# Side-chain requirements of a nanobody interface with RelE

RelE is the toxin of a bacterial toxin–antitoxin system, or addiction module. The site considered here comprised a helical stretch with both charged and aliphatic side chains, the loop that follows it, and nearby strand residues.

Target sequence: MYDILGLVKAIRIHRKVTKELEDLELSLKQKLAELLALLAEGENLGMPVSRPMPVVEHGVHELRIKDHTGQFRVFYFTKNADAILVFHLFKKKTQETPAQEIELGKKRLKEMRS

The binder was a nanobody (VHH), which in its starting form could not be placed on RelE with confidence.

Starting sequence: QLQLQESGPGLVKPSETLSLTCTVSGGSVSNRRYYWGWIRQPPGKGLEWIGHIGGFDIDYYEPSLENRVTISVDTSKNQFSLKLSSVTAADTAVYYCARVRFGNDYDHRGQGTLVTVSS

Backbone model:
């Protein structure tokens, strides 16, 4: 079977990210939902909205969103055949991504693929 | 045939707020696949990015301007706007509105409007 228009992917969210989202402002959750909808439809987001994060793994990107409480980063993985995996969320505290967020992201991505 | 047209006062007094509007025709500011931005060119200098906004109120600004700048969208008028507060002579420039597409910085730009900050 040939599928020419199979550009829509499911979104799978790591259970820890789902729990962390419960504590965030509605406006931030709405922004994330809109960006994930674009990703599910096959849009390739670029800077300043999204950037590659190869330090975590090839195929990992970060969404860059903010509200009045601060700036947030959301790691997602695009190289899964069935879904876009959303596996890490953190509030930005420094200009560079802390090593512990990178390592936690690697751990969570591994958990979702296992 | 997308067109972007800047409008607003050409003269602003120091310490006041510079306010410009970009009217979009032949396209929609509500299209979530584009960003809507402002750039400027001070006299004798190169182009300087100010910021832009996505259809989700997701906005990004030049860090040196971030505390003084707001970009907004008015979908009912198919317009987006720039407000830059606490202006000084250093903010004198030609201001352009622009549409940003993936893979390019700007795929359409207005003609520009000179704003002079002077007493």
């Amino acid at each position: 079977m040939y599928d020419i228009l199979g550009l829509v992917k499911a979104i799978r969210i790591h259970r820890k990210v789902t729990k962390e989202l419960e504590d965030l402002e509605l406006s931030l959750k709405q922004k994330l939902a809109e960006l994930l909808a674009l990703l599910a439809e096959g849009e390739n987001l670029g800077m300043p909205v999204s950037r590659p994060m190869p330090v975590v793994e090839h195929g990992v990107h970060e969404l860059r969103i903010k509200d009045h409480t601060g700036q947030f980063r959301v790691f997602y993985f695009t190289k899964n055949a069935d879904a876009i995996l959303v596996f890490h969320l953190f509030k930005k505290k420094t200009q560079e991504t802390p090593a512990q967020e990178i390592e936690l992201g690697k751990k969570r991505l591994k958990e979702m693929r296992s | 045939q997308l067109q972007l047209q800047e409008s607003g006062p050409g003269l602003v007094k120091p310490s006041e707020t510079l306010s410009l509007t970009c009217t979009v025709s032949g396209g929609s500011v509500s299209n979530r696949r584009y960003y809507w931005g402002w750039i400027r060119q001070p006299p004798g200098k190169g182009l300087e990015w100010i910021g832009h906004i996505g259809g989700f109120d997701i906005d990004y600004y030049e860090p040196s301007l971030e505390n003084r700048v707001t970009i907004s969208v008015d979908t009912s008028k198919n317009q987006f706007s720039l407000k830059l507060s606490s202006v000084t002579a250093a903010d004198t420039a030609v201001y352009y509105c622009a549409r940003v597409r993936f893979g390019n910085d700007y795929d359409h730009r207005g003609q520009g409007t000179l704003v002079t900050v002077s007493s």

All structures and outcomes were computed, and they reflect how a predictive model saw the interface rather than anything measured in a laboratory. Each variant was made from, and compared with, the best design up to that point, termed the reference. Residues are numbered sequentially along each chain, not by an antibody scheme.

## 1. F102L

The CDR3 mutation F102L ranked better than the starting design. The nanobody now adopted a defined pose, with L102 resting against L38 of the RelE helix. A smaller, more flexible hydrophobic side chain may have fitted this surface more easily, although there were no reliable phenylalanine contacts for comparison. F102L was carried forward.

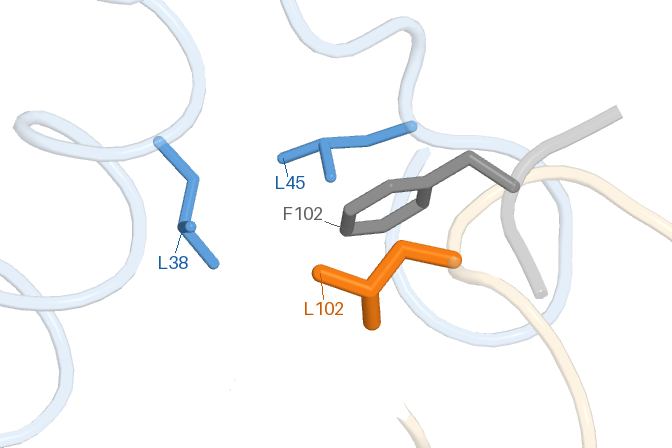
F102L near RelE L38 and L45, with the old binder laid onto the new pose, the old side chain in gray, the new one in orange and target residues in blue. Each close-up shows one of several predicted models, with close polar atoms joined by dashes; the description keeps to bonds found in a majority of the models.

## 2. D57T

D57T, in CDR2, was far inferior by the score and was discarded. The aspartate had only grazed RelE K31, yet with threonine the pose became uncertain. So marginal a contact did not explain the loss; an effect on local charge or CDR2 shape was possible.

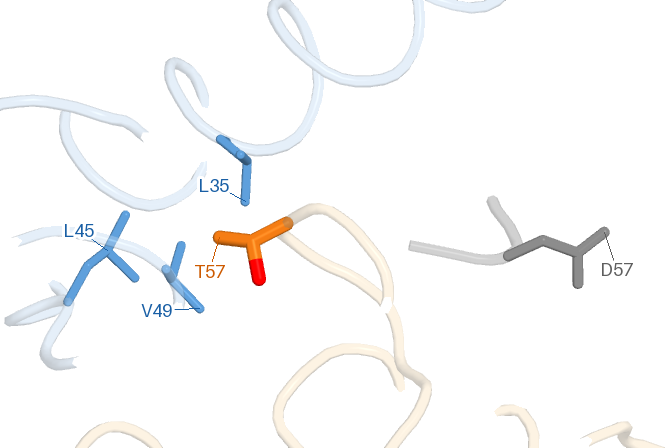
D57T laid onto the reference pose, with RelE L35, L45 and V49.

## 3. Y60F/R101N

The pair Y60F/R101N ranked worse and was not kept. In the reference, Y60 of CDR2 lay against RelE P48 and V49 and hydrogen-bonded to the target backbone at R64, while R101 of CDR3 formed a salt bridge with RelE E43. The mutations removed a hydroxyl and a positive charge, and no reliable placement remained. Either loss could have been responsible.

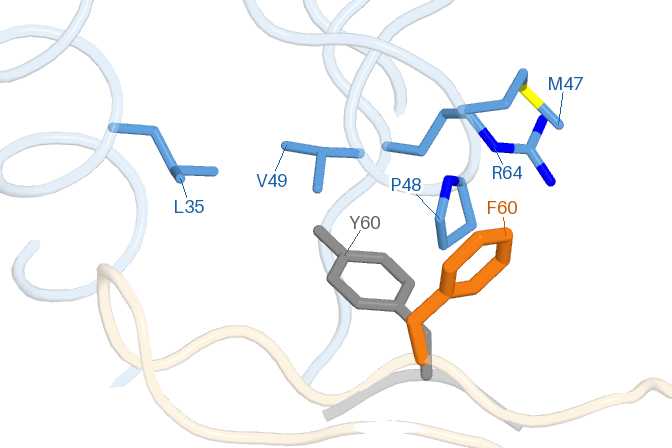
Y60F superposed on the reference pose, with RelE L35, M47, P48, V49 and R64.

## 4. N104G

N104G, in CDR3, was predicted to impair binding severely, and the reference stood. The asparagine had no persistent partner on RelE, so contacts did not account for the loss of a defined pose. Glycine widens the range of backbone conformations and may have loosened the loop in this background.

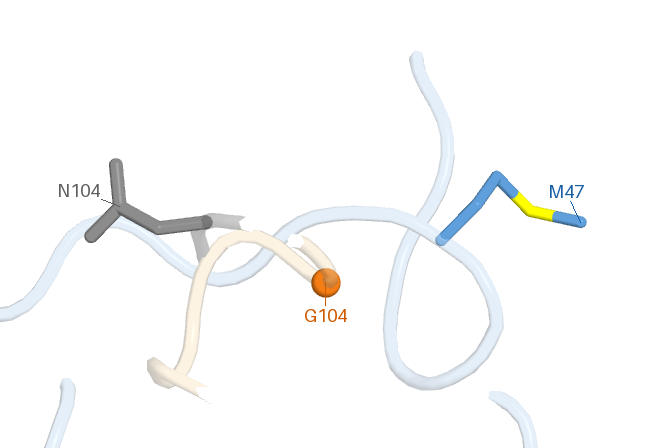
N104G laid onto the reference pose, with RelE M47.

## 5. G103T

At the adjacent CDR3 position, G103T ranked far worse and was rejected. G103 had brushed the RelE loop at N44, L45 and G46, whereas the threonine variant could not be placed reliably. The two loops probably approached too closely to admit a branched side chain, or the turn required backbone angles that favor glycine.

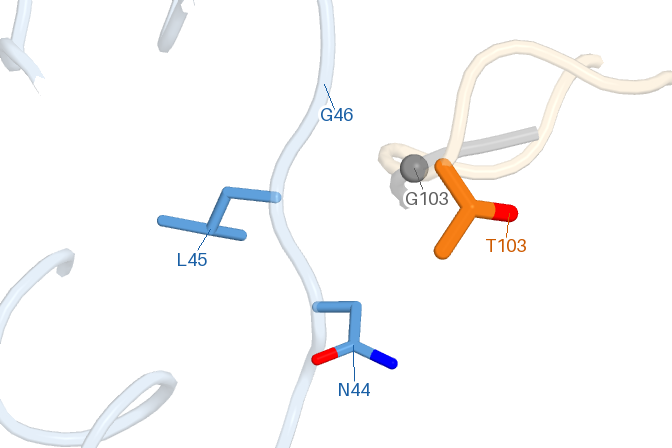
G103T beside RelE N44, L45 and G46.

## 6. R33Y/N104G

R33Y/N104G was superior by the score, and both mutations entered the reference. In CDR1, R33 had formed salt bridges with RelE E41 and E43 and leaned against the latter. Y33 kept contact with E43, hydrogen-bonded to E41 and also reached RelE L38. Binder position 104 had no lasting contact before or after.

Because N104G alone had ranked far worse on the same reference, the gain pointed to R33Y. Tyrosine plausibly suited this mixed patch by offering a ring to the leucine and a hydroxyl to a glutamate, which appeared to outweigh the lost charge pairing.

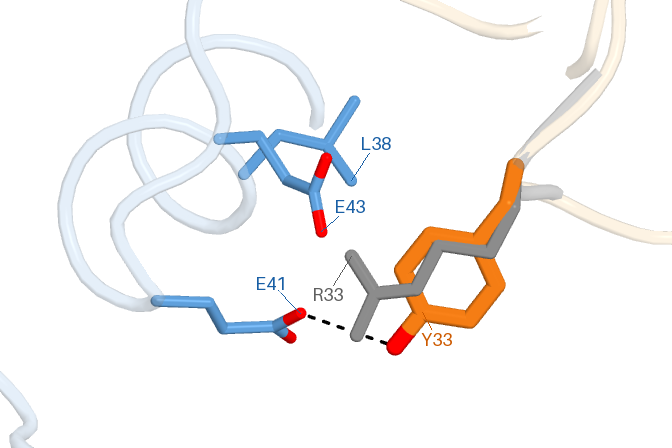
R33Y with RelE L38, E41 and E43.

## 7. Y33H/F56R

Combining Y33H/F56R gave a design that ranked far worse and was set aside. Y33 had engaged RelE L38, E41 and E43, and F56 of CDR2 had lain against RelE E34; the variant had no dependable pose. Although arginine might in principle pair with that glutamate, both mutations made packing side chains more polar. Their separate effects could not be resolved.

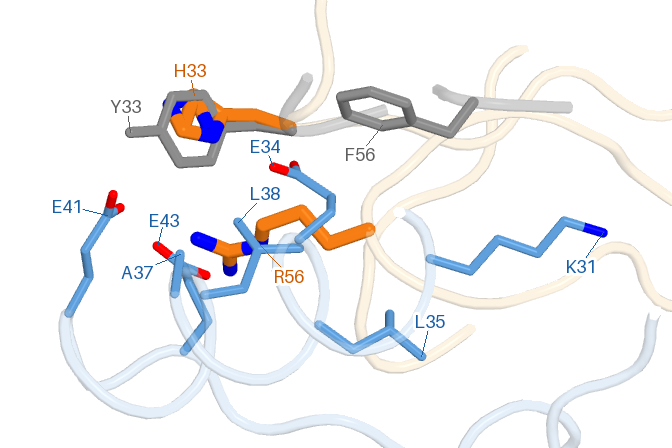
Y33H/F56R laid onto the reference pose, with RelE residues including K31, E34, L38, E41 and E43.

## 8. D59W

A large impairment of binding was predicted for D59W, which was not retained. D59 of CDR2 had formed a salt bridge with K66 on a RelE strand. Tryptophan removed the complementary charge and added considerable bulk, either of which could explain why the pose was no longer well defined.

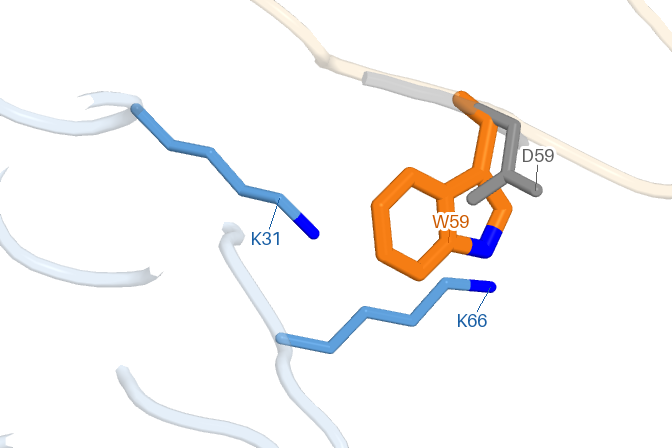
D59W superposed on the reference pose, with RelE K31 and K66.

## 9. R32H/Y60N

R32H/Y60N was far inferior by the score, leaving the reference unchanged. R32 of CDR1 had formed salt bridges with RelE E34 and E41 and lain against L38 on the same helix, a span that the shorter, mostly neutral histidine was unlikely to cover. Asparagine at binder position 60 lacked the ring that had met RelE P48 and V49, and probably the reach to bond with the R64 backbone. The resulting uncertainty in the pose could not be assigned to one mutation.

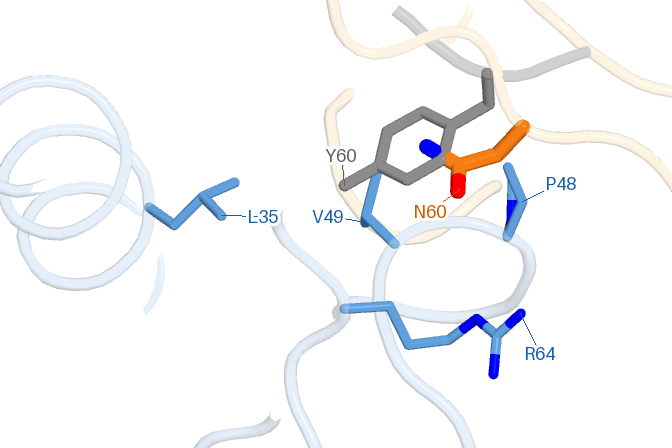
Y60N with RelE L35, P48, V49 and R64.

## 10. Y61T

With Y61T, in CDR2, the design ranked far worse, so tyrosine was kept. Y61 had made only glancing contact with RelE K66, too little to explain why the variant lacked a settled placement. The ring may instead have supported the nanobody's own structure around D59 and Y60.

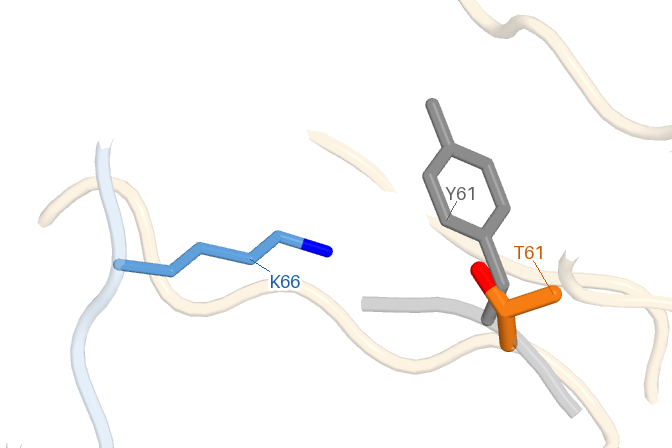
Y61T laid onto the reference pose, with RelE K66.

## 11. Y35F

Y35F, in CDR1, was predicted to improve binding greatly and was carried forward. Both rings rested on RelE V49, and the contact differences lay elsewhere. Binder L102 gained a backbone-to-backbone hydrogen bond with RelE G46, while binder R32 lost its contact with RelE L38 and binder R101 its salt bridge with RelE E43.

One interpretation was that the hydroxyl had been poorly accommodated beside a nonpolar surface, and that its removal let CDR3 settle against the target loop.

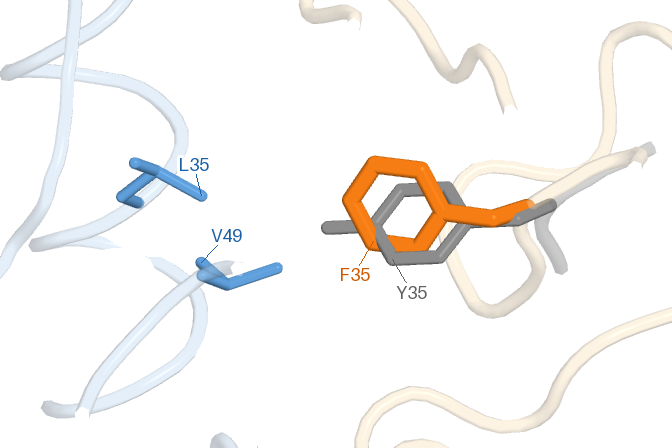
Y35F beside RelE L35 and V49.

## 12. Y60S/G103T

Against the new reference, Y60S/G103T ranked far worse and was dropped. Y60 had contacted RelE P48, V49 and R64, with its hydrogen bond to the R64 backbone intact, and G103 had skimmed RelE N44, G46 and M47. The variant could not be positioned with confidence. Serine probably left a gap and threonine may have crowded the loop, but this variant did not separate the two.

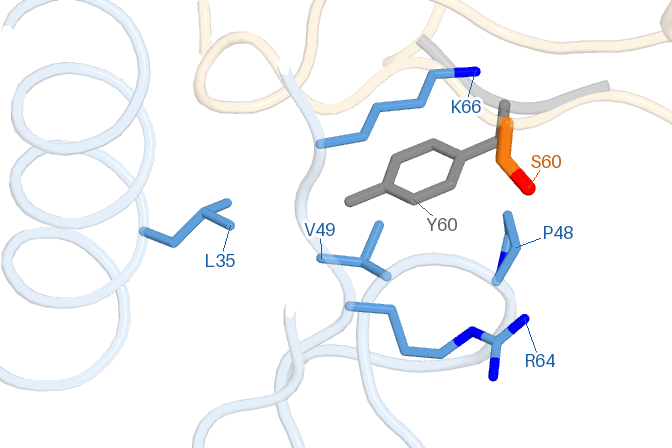
Y60S laid onto the reference pose, with RelE L35, P48, V49, R64 and K66.

## 13. G103T

On its own, G103T was again far inferior by the score and was not adopted. The light contact of glycine with RelE N44, G46 and M47 gave way to an undefined pose. Threonine was thus disfavored both before and after Y35F, consistent with a steric or conformational restriction at this point in CDR3.

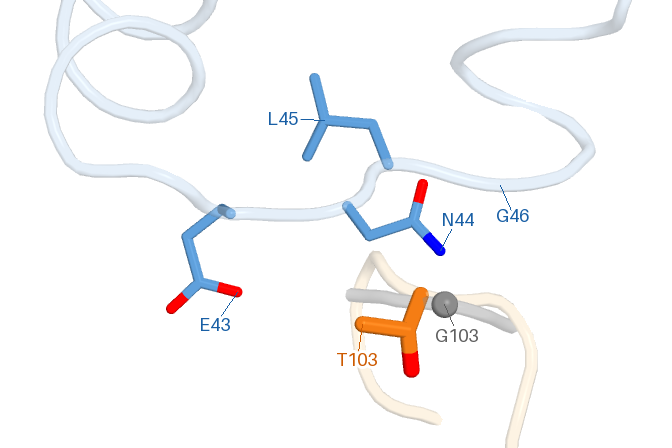
G103T with RelE E43, N44, L45 and G46.

## 14. Y60F

The single mutation Y60F ranked far worse, and Y60 remained. Phenylalanine retained the ring that had lain against RelE P48, V49 and R64, but lacked the hydroxyl, and no trustworthy pose emerged. This suggested that the hydrogen bond to the target's R64 backbone was important. The same substitution had been strongly favored at binder position 35, where the hydroxyl had no hydrogen-bond partner on RelE.

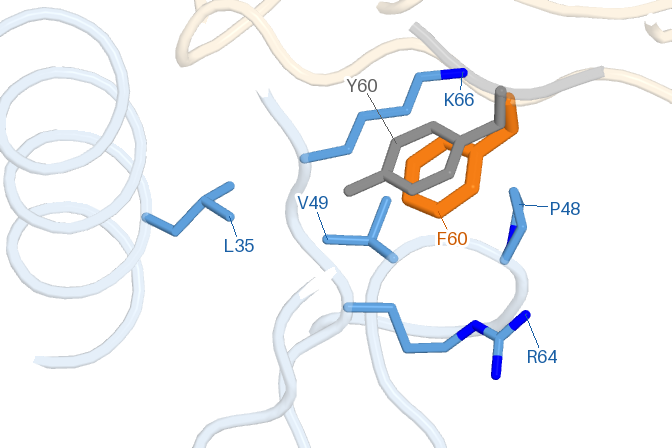
Y60F superposed on the reference pose, with RelE L35, P48, V49, R64 and K66.

## 15. F35Y/L102G

F35Y/L102G was predicted to impair binding severely and was rejected. The first mutation restored the hydroxyl near RelE V49. The second removed the side chain that had nestled against RelE L38, E43 and L45, and had perhaps steadied the backbone hydrogen bond to RelE G46. Earlier references had held a defined pose with Y35, so its disappearance here implicated L102G, although the reversion probably also lowered the rank.

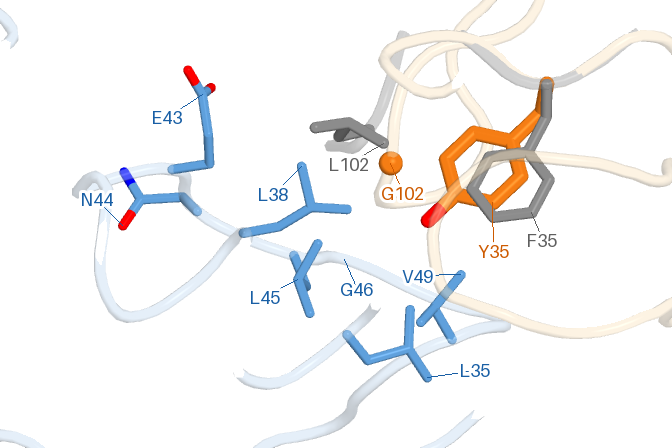
F35Y/L102G laid onto the reference pose, with RelE residues including L38, E43, L45, G46 and V49.

## 16. Y33W

Y33W ranked far worse, and the reference was retained. Tyrosine had fitted against RelE L38 and E43 while hydrogen-bonding to E41; with tryptophan, the placement became unreliable. Aromatic character alone therefore seemed insufficient. The indole may have been too large, or have presented its hydrogen-bond donor in an unsuitable direction.

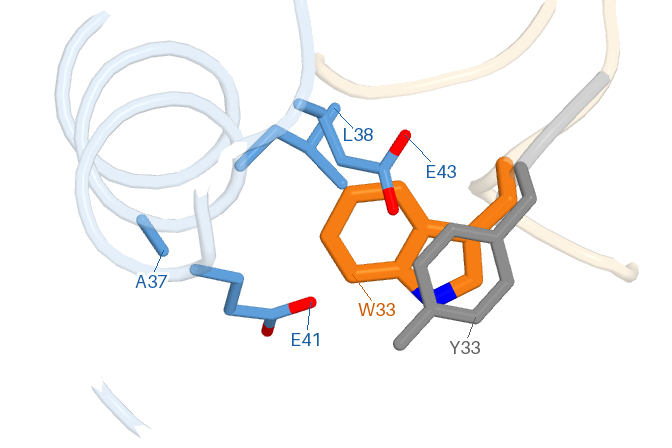
Y33W laid onto the reference pose, with RelE A37, L38, E41 and E43.

## 17. G104S

By the score, G104S was inferior, and it was not kept. G104 had lightly touched RelE M47, whereas serine found no steady partner. Binder R101 regained its salt bridge with RelE E43, but binder L102 lost its backbone hydrogen bond with RelE G46, suggesting an unfavorable shift of CDR3. Since glycine had ranked far below asparagine in variant 4, its advantage here did not imply a general preference.

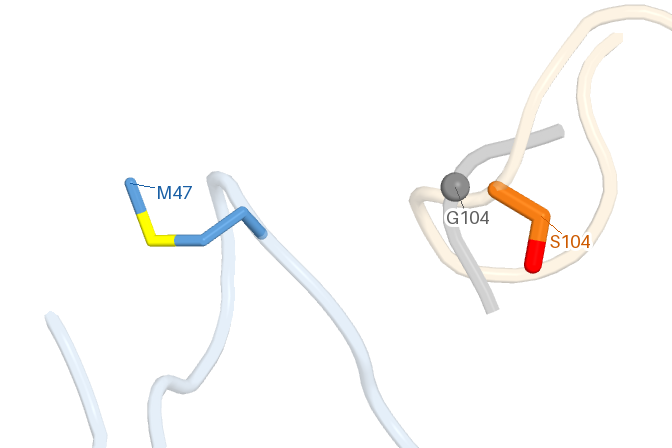
G104S beside RelE M47.

## 18. F56H

F56H ranked about the same as the reference and did not replace it. F56 had lain against RelE Q30 and E34, and histidine kept only the contact with E34. A smaller, more polar ring appeared adequate on this polar part of the helix.

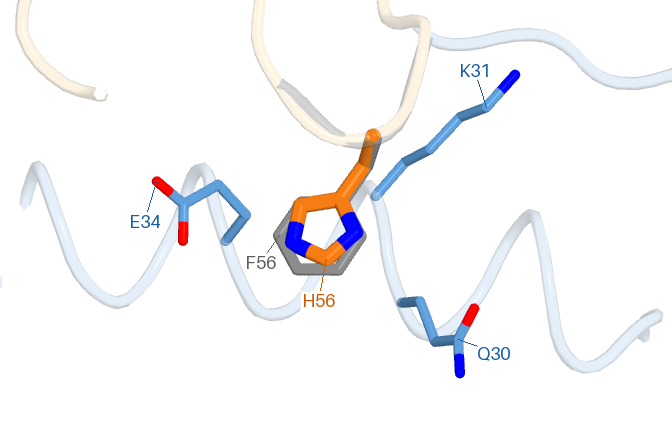
F56H with RelE Q30, K31 and E34.

## The best design and the preferences of the site

The best design was variant 11, which carried R33Y/Y35F/F102L/N104G. It ranked far better than the start, and its interface was predicted with confidence.

Final sequence: QLQLQESGPGLVKPSETLSLTCTVSGGSVSNRYYFWGWIRQPPGKGLEWIGHIGGFDIDYYEPSLENRVTISVDTSKNQFSLKLSSVTAADTAVYYCARVRLGGDYDHRGQGTLVTVSS

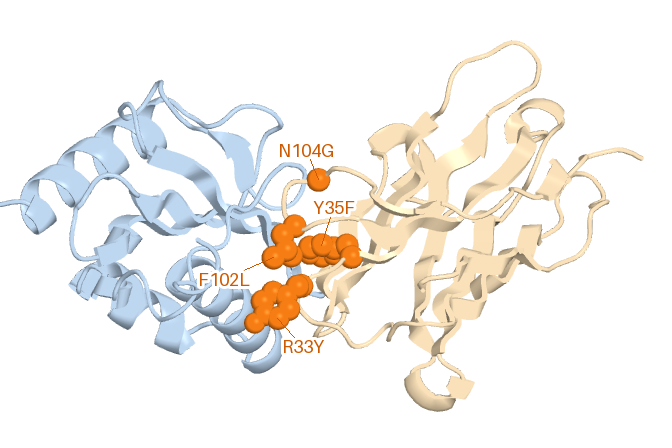
The final complex, with RelE in pale blue, the nanobody in pale orange and the side chains that differ from the start as orange spheres.

Along the RelE helix and the start of its loop, the predictions favored tyrosine at binder position 33, combining packing with a hydrogen bond to target E41, and leucine at 102, with its side chain on target L38 and L45 and its backbone bonded to target G46. Binder R32 supplied a positive charge for target E34 and E41, and binder I58 covered target K31 and L35, though neither was varied alone. Binder position 56 accepted phenylalanine or histidine.

Around target P48 and V49, the favored binder surface was aromatic: phenylalanine at 35, tyrosine at 60 to reach the target's R64 backbone, and the unvaried W49 and H52. Target K66 was met by acidic side chains, binder D59 and framework E66.

The predictions disfavored tryptophan at binder positions 33 and 59, a hydroxyl at 35, its removal at 60, and serine in place of G104. They also favored keeping D57, Y61 and G103, where threonine was very costly despite how little those residues touched RelE.